Tuning a nanobody against a bacterial transthyretin-like protein

The target is a transthyretin/hydroxyisourate hydrolase domain-containing protein from Alphaproteobacteria: MTLKFTTHILNGTDGTHASGVGIELRNQAGGEPLFVGETDAGGRLQCEIASERVAADGRLELIISNGGFWLGREIPRSAPQVVEEMAIRMRIPERQGHYHAPVMLSPNSFSCWWSA

The starting binder is a 122-residue nanobody: QVQLAESGGGLVQAGGSLRLSCAASGRTDSILLMGWFRQAPGKERDFVAGIILFNGRTYYADSVKGRFTITRDNYKNTLYLQMDSLKPEDTAVYYCKGVERIDGSNDQEDVWGQGTLVTVSS

The predicted pose of the binder on its target:
């Protein structure tokens, strides 16, 4: 059985796809990361994880490398880049199936929601 | 494709130190994550330490935390594992692992080295 995780990340400053955004998915308890990757040219990422690698309590952490995405970009802003990464702690009800977490990024803010 | 070659294993007394190296060659710019695993005789292969290439974040197994240090030389495409305060239970074949991004997709592939033996004598 597998857990499938997907995301689609948009650049909140201009509405384009956020390509090359680093993503980590891990058990909150630690150990080897479940998945490490970067969004593709369409701002999308998907992975499949064997359910036995997911902690029995379903407590996961999704980490989004925000600062790295903005580092090489020229955008108007009134403050320096402060938010280097976002961490979303969750408890998934089942260690299998498909979880989709779209993200809208801005230099020092974000929104994320879970879509089943 | 990426190829990995480990070196630096050997025999060392308890309390001693060793440094393992893992040289990466080929399409090294496609590597997302590198790490070390170990397999003791009669046991399964266990995670030891890892490093995420895009942010440098390191992960350690509880059993080696504080004693082992993972580092990477981006210029030489070489991963290191500094092992200090070695114990007999650290005796194992140590394997280097890389996770490689497949072109044009989110698909990934694990790449393993051949292994290097570390023996810690009491």
């Amino acid at each position: 059985m597998t857990l499938k995780f997907t995301t689609h990340i948009l650049n909140g400053t201009d509405g384009t796809h956020a390509s090359g955004v680093g993503i980590e998915l891990r058990n909150q308890a630690g150990g080897e990361p479940l998945f490490v990757g970067e969004t593709d040219a369409g701002g999308r990422l998907q992975c499949e994880i064997a359910s036995e690698r997911v902690a029995a309590d379903g407590r996961l952490e999704l980490i989004i490398s925000n600062g790295g995405f903005w580092l090489g970009r020229e955008i108007p802003r009134s403050a320096p880049q402060v938010v280097e990464e976002m961490a979303i702690r969750m408890r998934i009800p089942e260690r299998q199936g498909h979880y989709h977490a779209p993200v809208m990024l801005s230099p020092n803010s974000f929104s994320c929601w879970w879509s089943a | 494709q990426v190829q990995l070659a480990e070196s630096g294993g050997g025999l060392v007394q308890a309390g001693g130190s060793l440094r393992l190296s893992c040289a990466a060659s080929g399409r090294t710019d496609s590597i997302l994550l590198m790490g070390w695993f170990r397999q003791a005789p009669g046991k399964e292969r266990d995670f030891v330490a890892g490093i995420i290439l895009f942010n440098g974040r390191t992960y350690y197994a509880d059993s080696v935390k504080g004693r082992f240090t993972i580092t990477r030389d981006n210029y030489k495409n070489t991963l290191y594992l500094q092992m200090d305060s070695l114990k007999p239970e650290d005796t194992a074949v140590y394997y280097c692992k890389g996770v490689e991004r497949i072109d044009g997709s989110n698909d990934q592939e694990d790449v393993w080295g051949q292994g290097t033996l570390v023996t810690v004598s009491s």

The site lies mainly on the target's strands, where the acidic Glu24, Glu38 and Glu85 accompany the nonpolar Gly22, Phe35, Val36 and Leu45. An adjoining target loop adds Gly31, Glu32 and Pro33. The binder meets this surface with all three CDR loops and part of its framework. Residues are numbered sequentially along each chain, without an antibody numbering scheme.

All structures and binding outcomes here are a model's predictions, computed rather than measured. Each mutant is compared with the parent sequence, meaning the best design up to that point.

Benchmarked against the parent sequence, the Arg57→Lys mutant ranks lower for predicted binding. In CDR2, Arg57 packs against target Glu24 and forms salt bridges with both Glu24 and Glu85. Lysine keeps the bridges but loses the packing, and the binder's Leu32, Phe54 and Arg101 also lose contacts. Charge alone seems insufficient here, and arginine's broad, flat guanidinium group may help seat the loop.

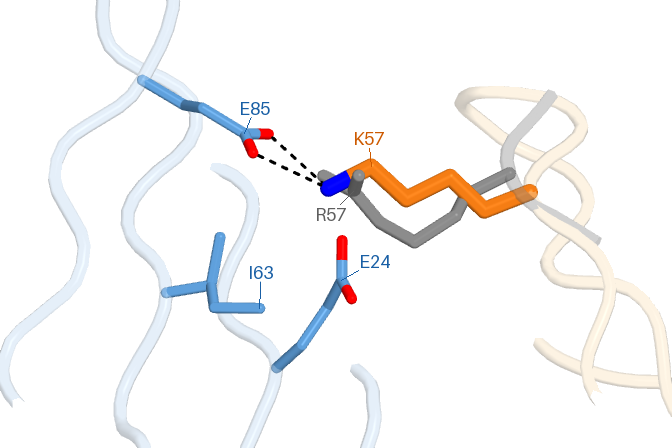
Arg57→Lys beside target Glu24, Ile63 and Glu85, with the old side chain gray, the new one orange and the target's residues blue. The close-ups each come from a single predicted structure, whose polar contacts are dashed; some don't hold up in repeat predictions, and the text doesn't count them.

Against the parent sequence, the mutant combining Arg101→Val and Asn106→Tyr loses on predicted affinity. Both edits are in CDR3. Valine gives up the salt bridge to target Glu38. Tyrosine still packs on target Leu45 and Gln46, but trades a hydrogen bond to the Gln46 backbone for one to Asp40. The lost bridge is a plausible cause, although this mutant cannot separate the edits.

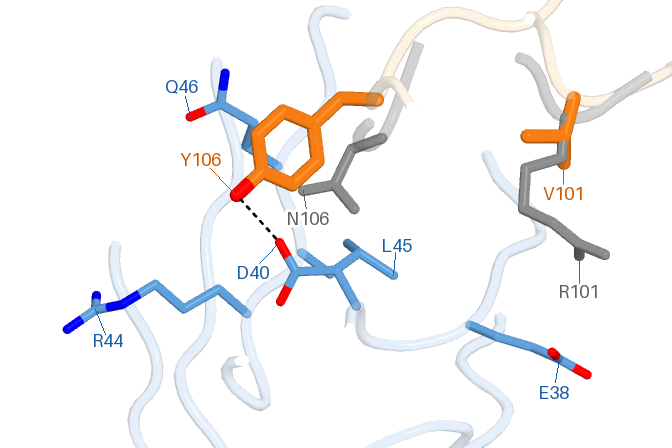
Arg101→Val and Asn106→Tyr with target Glu38, Asp40, Arg44, Leu45 and Gln46.

Once Val99→Thr is made, the binder is predicted to grip the target more tightly than the parent sequence does. The edit replaces a methyl group with a hydroxyl in CDR3. Neither residue touches the target steadily, so the contacts do not explain the gain. Thr99 is carried forward.

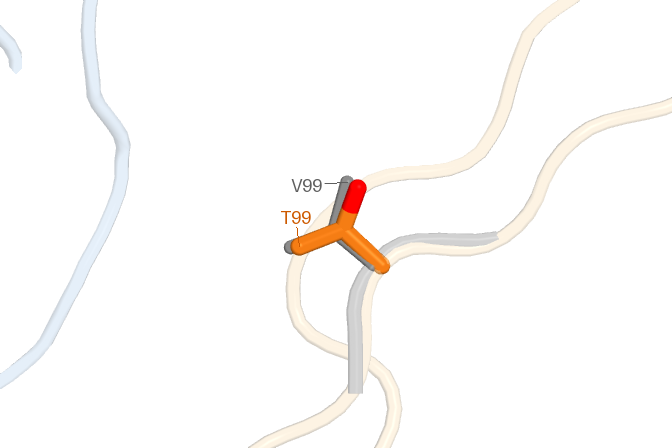
Val99→Thr, with no target residue close enough to be drawn.

Relative to the parent sequence, the mutant with Leu32→Glu and Gln108→Asn is predicted to bind far worse. In CDR1, Leu32 packs on target Glu38. Its replacement packs on target Val36 and hydrogen-bonds to the Gly37 backbone, but brings negative charge to an acidic surface. In CDR3, the shorter Asn108 keeps glutamine's contact with target Phe35 but loses its hydrogen bond to the Val36 backbone. The binder also loses the Arg101 salt bridge and the Asn106 backbone bond. Either edit could be responsible.

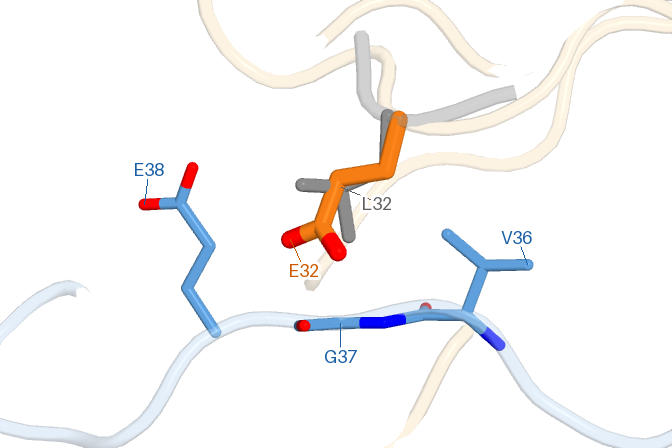
Leu32→Glu with target Val36, Gly37 and Glu38.

Benchmarked against the parent sequence, Asn106→Ser ranks about equally for predicted binding. Serine preserves the packing on target Leu45 and the hydrogen bond to the Gln46 backbone, dropping only a bond that asparagine makes to Asp40 in this parent. That bond appears dispensable. The parent keeps Asn106.

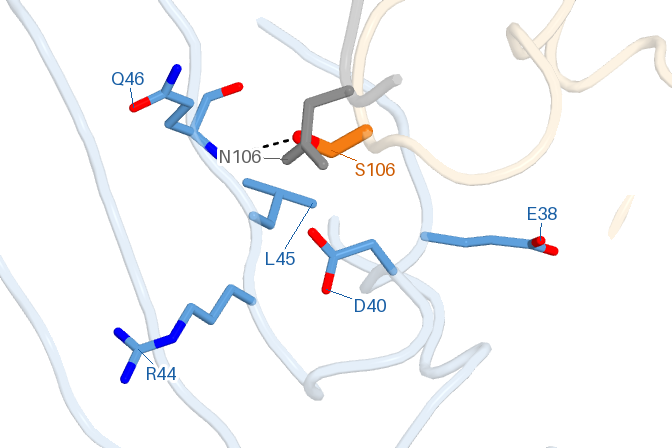
Asn106→Ser with target Asp40, Leu45 and Gln46.

Against the parent sequence, the mutant with Ile52→Pro and Phe54→Trp loses heavily on predicted affinity. These CDR2 residues both rest on target Val36, with Ile52 also touching Glu24 and Phe54 touching Gly22. Proline keeps only Val36, while tryptophan leaves it and spreads across target Gly22, Ile23, Ile63 and Ser65. The binder's Arg57 loses its bridge to Glu24. Proline's constrained backbone or tryptophan's bulk may displace the loop, and touching more residues does not compensate.

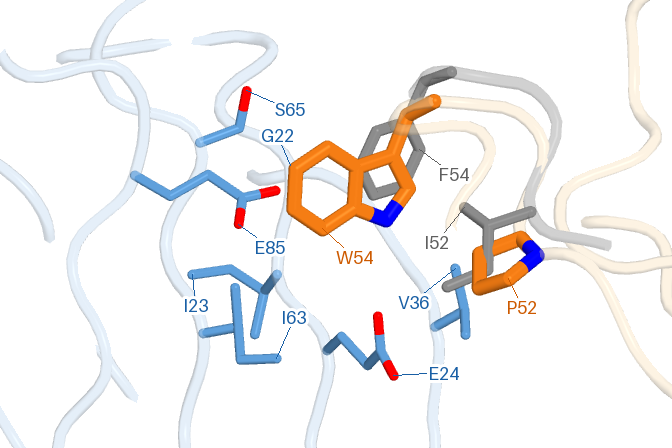
Ile52→Pro and Phe54→Trp with target Gly22, Ile23, Glu24, Val36, Ile63 and Ser65.

Once Arg57→Ser is made, the binder is expected to hold the target far more loosely than the parent sequence does. Short, neutral serine makes no steady contact, so the salt bridges to target Glu24 and Glu85 both disappear. The binder's Asn55 also loses its hydrogen bond to Glu24. Lysine keeps the bridges and costs less, which suggests that a long, positive side chain matters here.

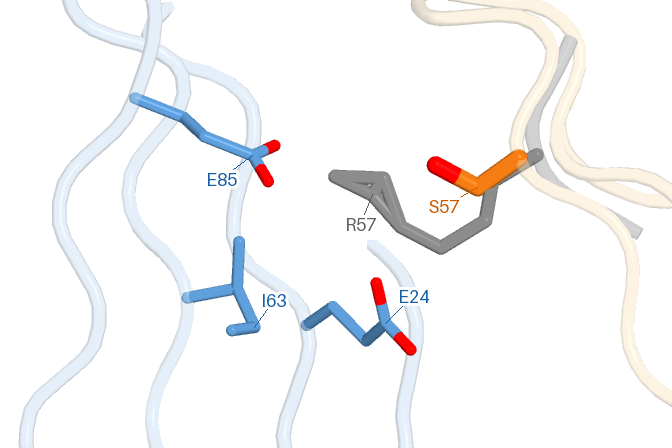
Arg57→Ser with target Glu24, Ile63 and Glu85.

Relative to the parent sequence, Phe54→Thr probably binds worse, according to the model. The phenyl ring lies against target Gly22 and Val36, whereas threonine makes no steady contact. The binder's Leu32 also comes away from target Glu38. Glycine has no side chain, so it can leave a flat patch that a ring covers well and a small residue cannot reach.

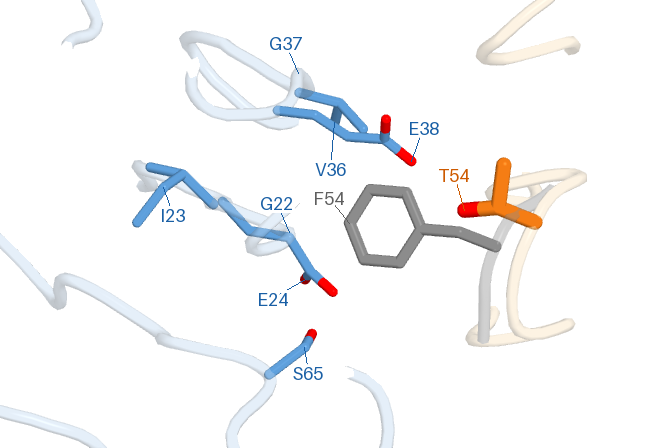
Phe54→Thr with target Gly22, Val36, Glu38 and Ser65.

Benchmarked against the parent sequence, the mutant with Leu33→Gly and Phe54→Tyr ranks far lower for predicted binding. Glycine removes the packing of CDR1's Leu33 on target Val36. Tyrosine stays on target Gly22, touches Ser65 and hydrogen-bonds to the Ile23 backbone, but also leaves Val36. Uncovering this hydrophobic residue at two points may explain the large drop, though neither edit is isolated.

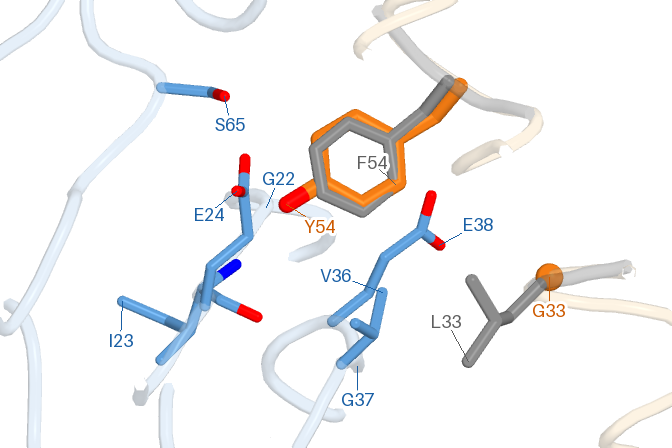
Leu33→Gly and Phe54→Tyr with target Gly22, Ile23, Val36 and Ser65.

Against the parent sequence, Phe54→Ile loses on predicted affinity. Isoleucine gives up the ring's contacts with target Gly22 and Val36 and merely grazes Glu38, which the binder's Leu32 again stops touching. Since isoleucine is strongly hydrophobic, this position seems to need phenylalanine's shape and reach as well as its nonpolar character.

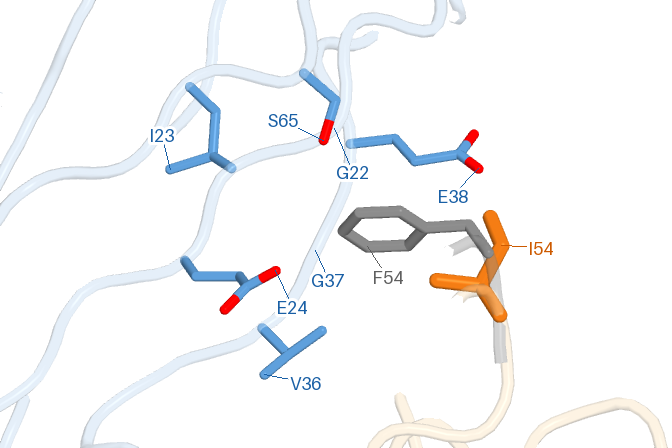
Phe54→Ile with target Gly22, Val36, Gly37 and Glu38.

Once Arg101→Tyr is made, the modelled grip on the target is much weaker than that of the parent sequence. A hydrogen bond to the backbone of target Glu38 replaces the salt bridge to its side chain. The binder also loses the hydrogen bonds from Asn55 to target Glu24 and from Asn106 to the Gln46 backbone. This single edit supports the inference that Glu38 favors a positive partner.

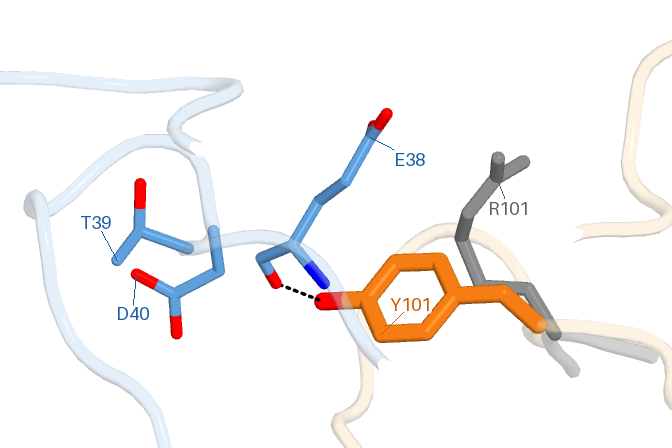
Arg101→Tyr with target Glu38, Thr39 and Asp40.

Relative to the parent sequence, the mutant with Arg57→Glu and Arg101→Glu is predicted to bind far worse. The model cannot place this binder reliably, so there are no new contacts to interpret. The two arginines normally pair with target Glu24, Glu85 and Glu38, and reversing both charges presumably turns attraction into repulsion.

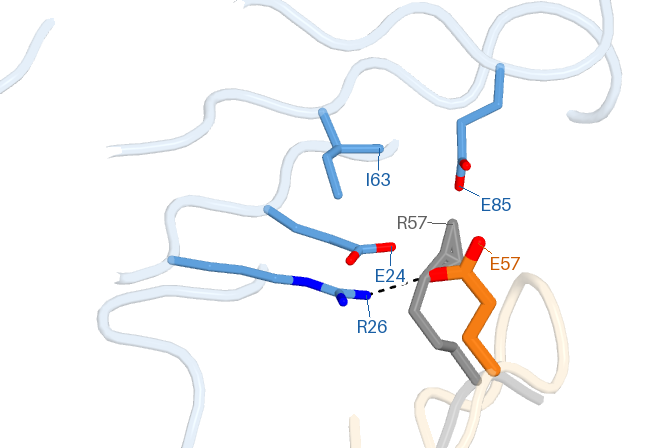
Arg57→Glu with target Glu24, Arg26, Ile63 and Glu85.

Benchmarked against the parent sequence, Leu33→Tyr ranks higher for predicted binding. Leucine touches only target Val36, while tyrosine keeps that contact and extends to Glu32 and Pro33 in the target's loop. Aromatic rings often pack well against proline, and the wider coverage plausibly outweighs the loss of the binder's Asn106 bond to the target Gln46 backbone. Tyr33 joins Thr99 in the parent sequence.

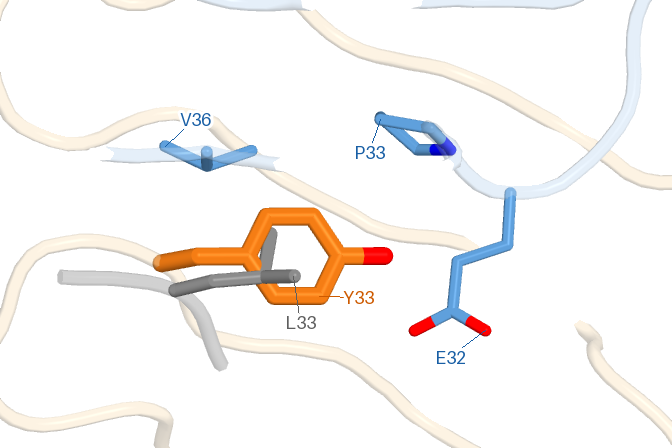
Leu33→Tyr with target Glu32, Pro33 and Val36.

Against the parent sequence, the mutant with Tyr33→Val and Asn55→Glu loses by a wide margin on predicted affinity. Valine surrenders tyrosine's contacts with target Glu32, Pro33 and Val36. In CDR2, Glu55 exchanges asparagine's hydrogen bond to target Glu24 for packing and a bond with Ser65, and puts its negative charge near Glu85. Lost packing and repulsion may both contribute.

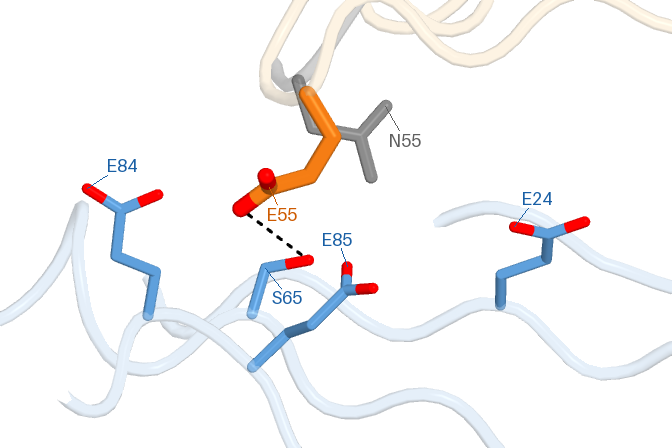
Asn55→Glu with target Glu24, Ser65, Glu84 and Glu85.

Once Phe54→Ile is made again, now alongside Tyr33, the binder is predicted to grip more loosely than the parent sequence does. The ring's packing on target Gly22, Val36 and Ser65 gives way to a glancing contact with Glu38. Contacts regained by the binder's Arg57 and Asn106 do not make up for it, so the preference for phenylalanine holds in both backgrounds.

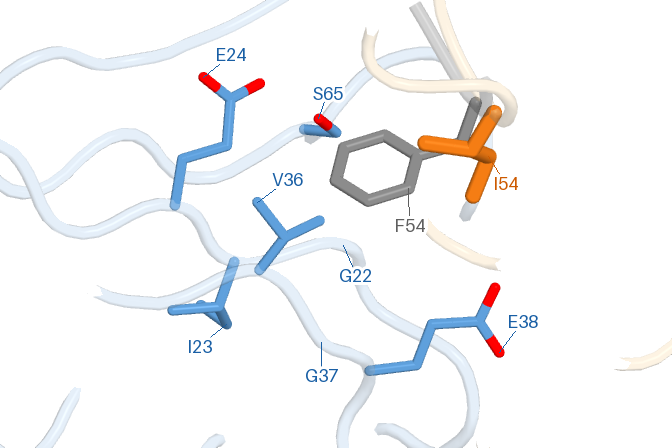
Phe54→Ile with target Gly22, Val36, Glu38 and Ser65.

Relative to the parent sequence, Asn106→Tyr is expected to bind about the same. Asparagine here packs on target Leu45, and tyrosine packs on Gln46 instead, so the parent keeps Asn106. The position seems tolerant of both small and large residues. This also points to Arg101→Val as the likelier cause of the earlier paired loss, although the parent has since changed.

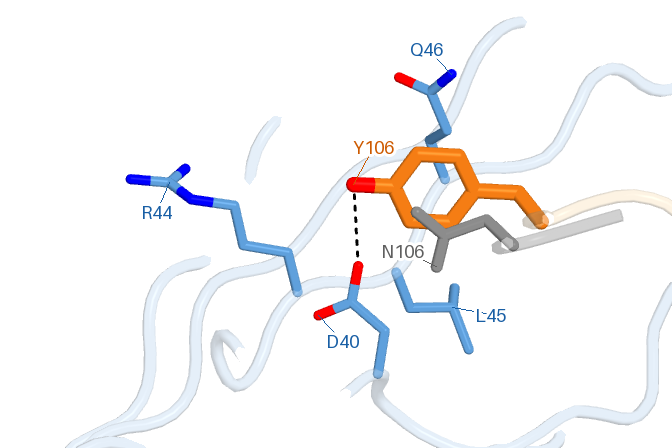
Asn106→Tyr with target Asp40, Arg44, Leu45 and Gln46.

Benchmarked against the parent sequence, the mutant with Leu32→Pro and Arg57→Phe ranks lower for predicted binding. Proline packs on target Val36 where leucine touches Glu38. Phenylalanine rests against target Glu85 but cannot form either of arginine's salt bridges. The binder's Asn55 hydrogen bond and Arg101 salt bridge also disappear. The loss fits the other edits at position 57, but proline may share the blame.

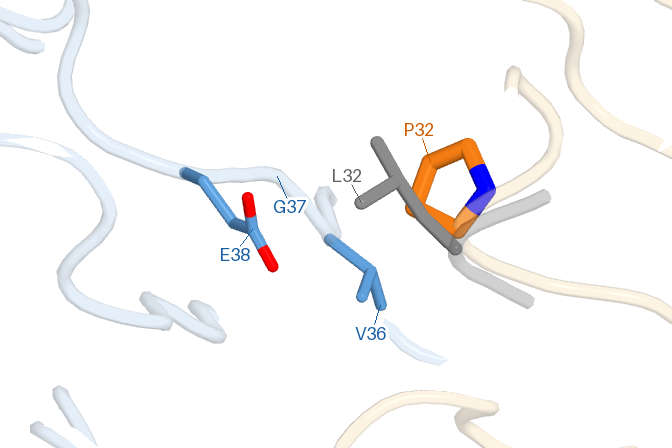
Leu32→Pro with target Val36, Gly37 and Glu38.

Against the parent sequence, the mutant with Ile52→Val and Asn106→Ser wins on predicted affinity. Valine is one carbon smaller yet keeps the packing on target Glu24 and Val36. Serine stays on target Leu45 and restores the hydrogen bond to the Gln46 backbone, while the binder's Arg57 regains its packing on Glu24. Serine alone makes little difference in an earlier parent, but valine is never tested alone, so the gain belongs to the pair. Both edits are kept.

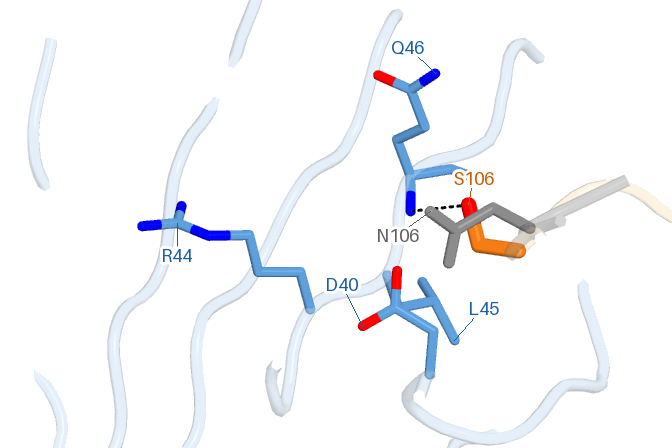
Asn106→Ser with target Asp40, Arg44, Leu45 and Gln46.

The best design overall carries Leu33→Tyr, Ile52→Val, Val99→Thr and Asn106→Ser. It ranks far above the start for predicted binding, and its interface is modelled with confidence.

Its sequence is: QVQLAESGGGLVQAGGSLRLSCAASGRTDSILYMGWFRQAPGKERDFVAGIVLFNGRTYYADSVKGRFTITRDNYKNTLYLQMDSLKPEDTAVYYCKGTERIDGSSDQEDVWGQGTLVTVSS

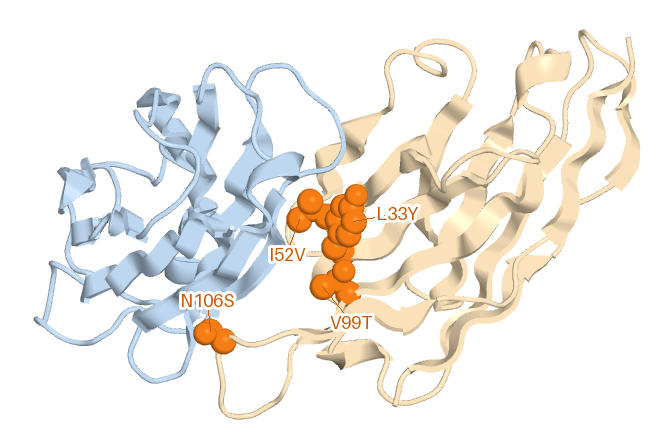
The whole final complex, with the target pale blue, the binder pale orange and the side chains that differ from the start shown as orange spheres.

The predictions favor a binder that answers the target's glutamates with positive charge and covers the nonpolar surface among them. Binder Arg57 pairs with target Glu24 and Glu85, and Arg101 with Glu38. Phenylalanine at binder position 54 covers target Gly22 and Val36, while tyrosine at 33 spans Pro33 and Val36. Valine at 52 with serine at 106 is favored, though 106 tolerates variety, and threonine at 99 helps without steady contact.

The binder's Leu32, Asn55 and Gln108 add packing or hydrogen bonds, but are only tested in paired edits. Its Phe37, Phe47, Tyr59 and Lys97 engage the target's loop and remain untested. The predictions argue against replacing either interface arginine, shrinking the side chains at 33 or 54 and, less certainly, adding acidic residues or prolines along this interface.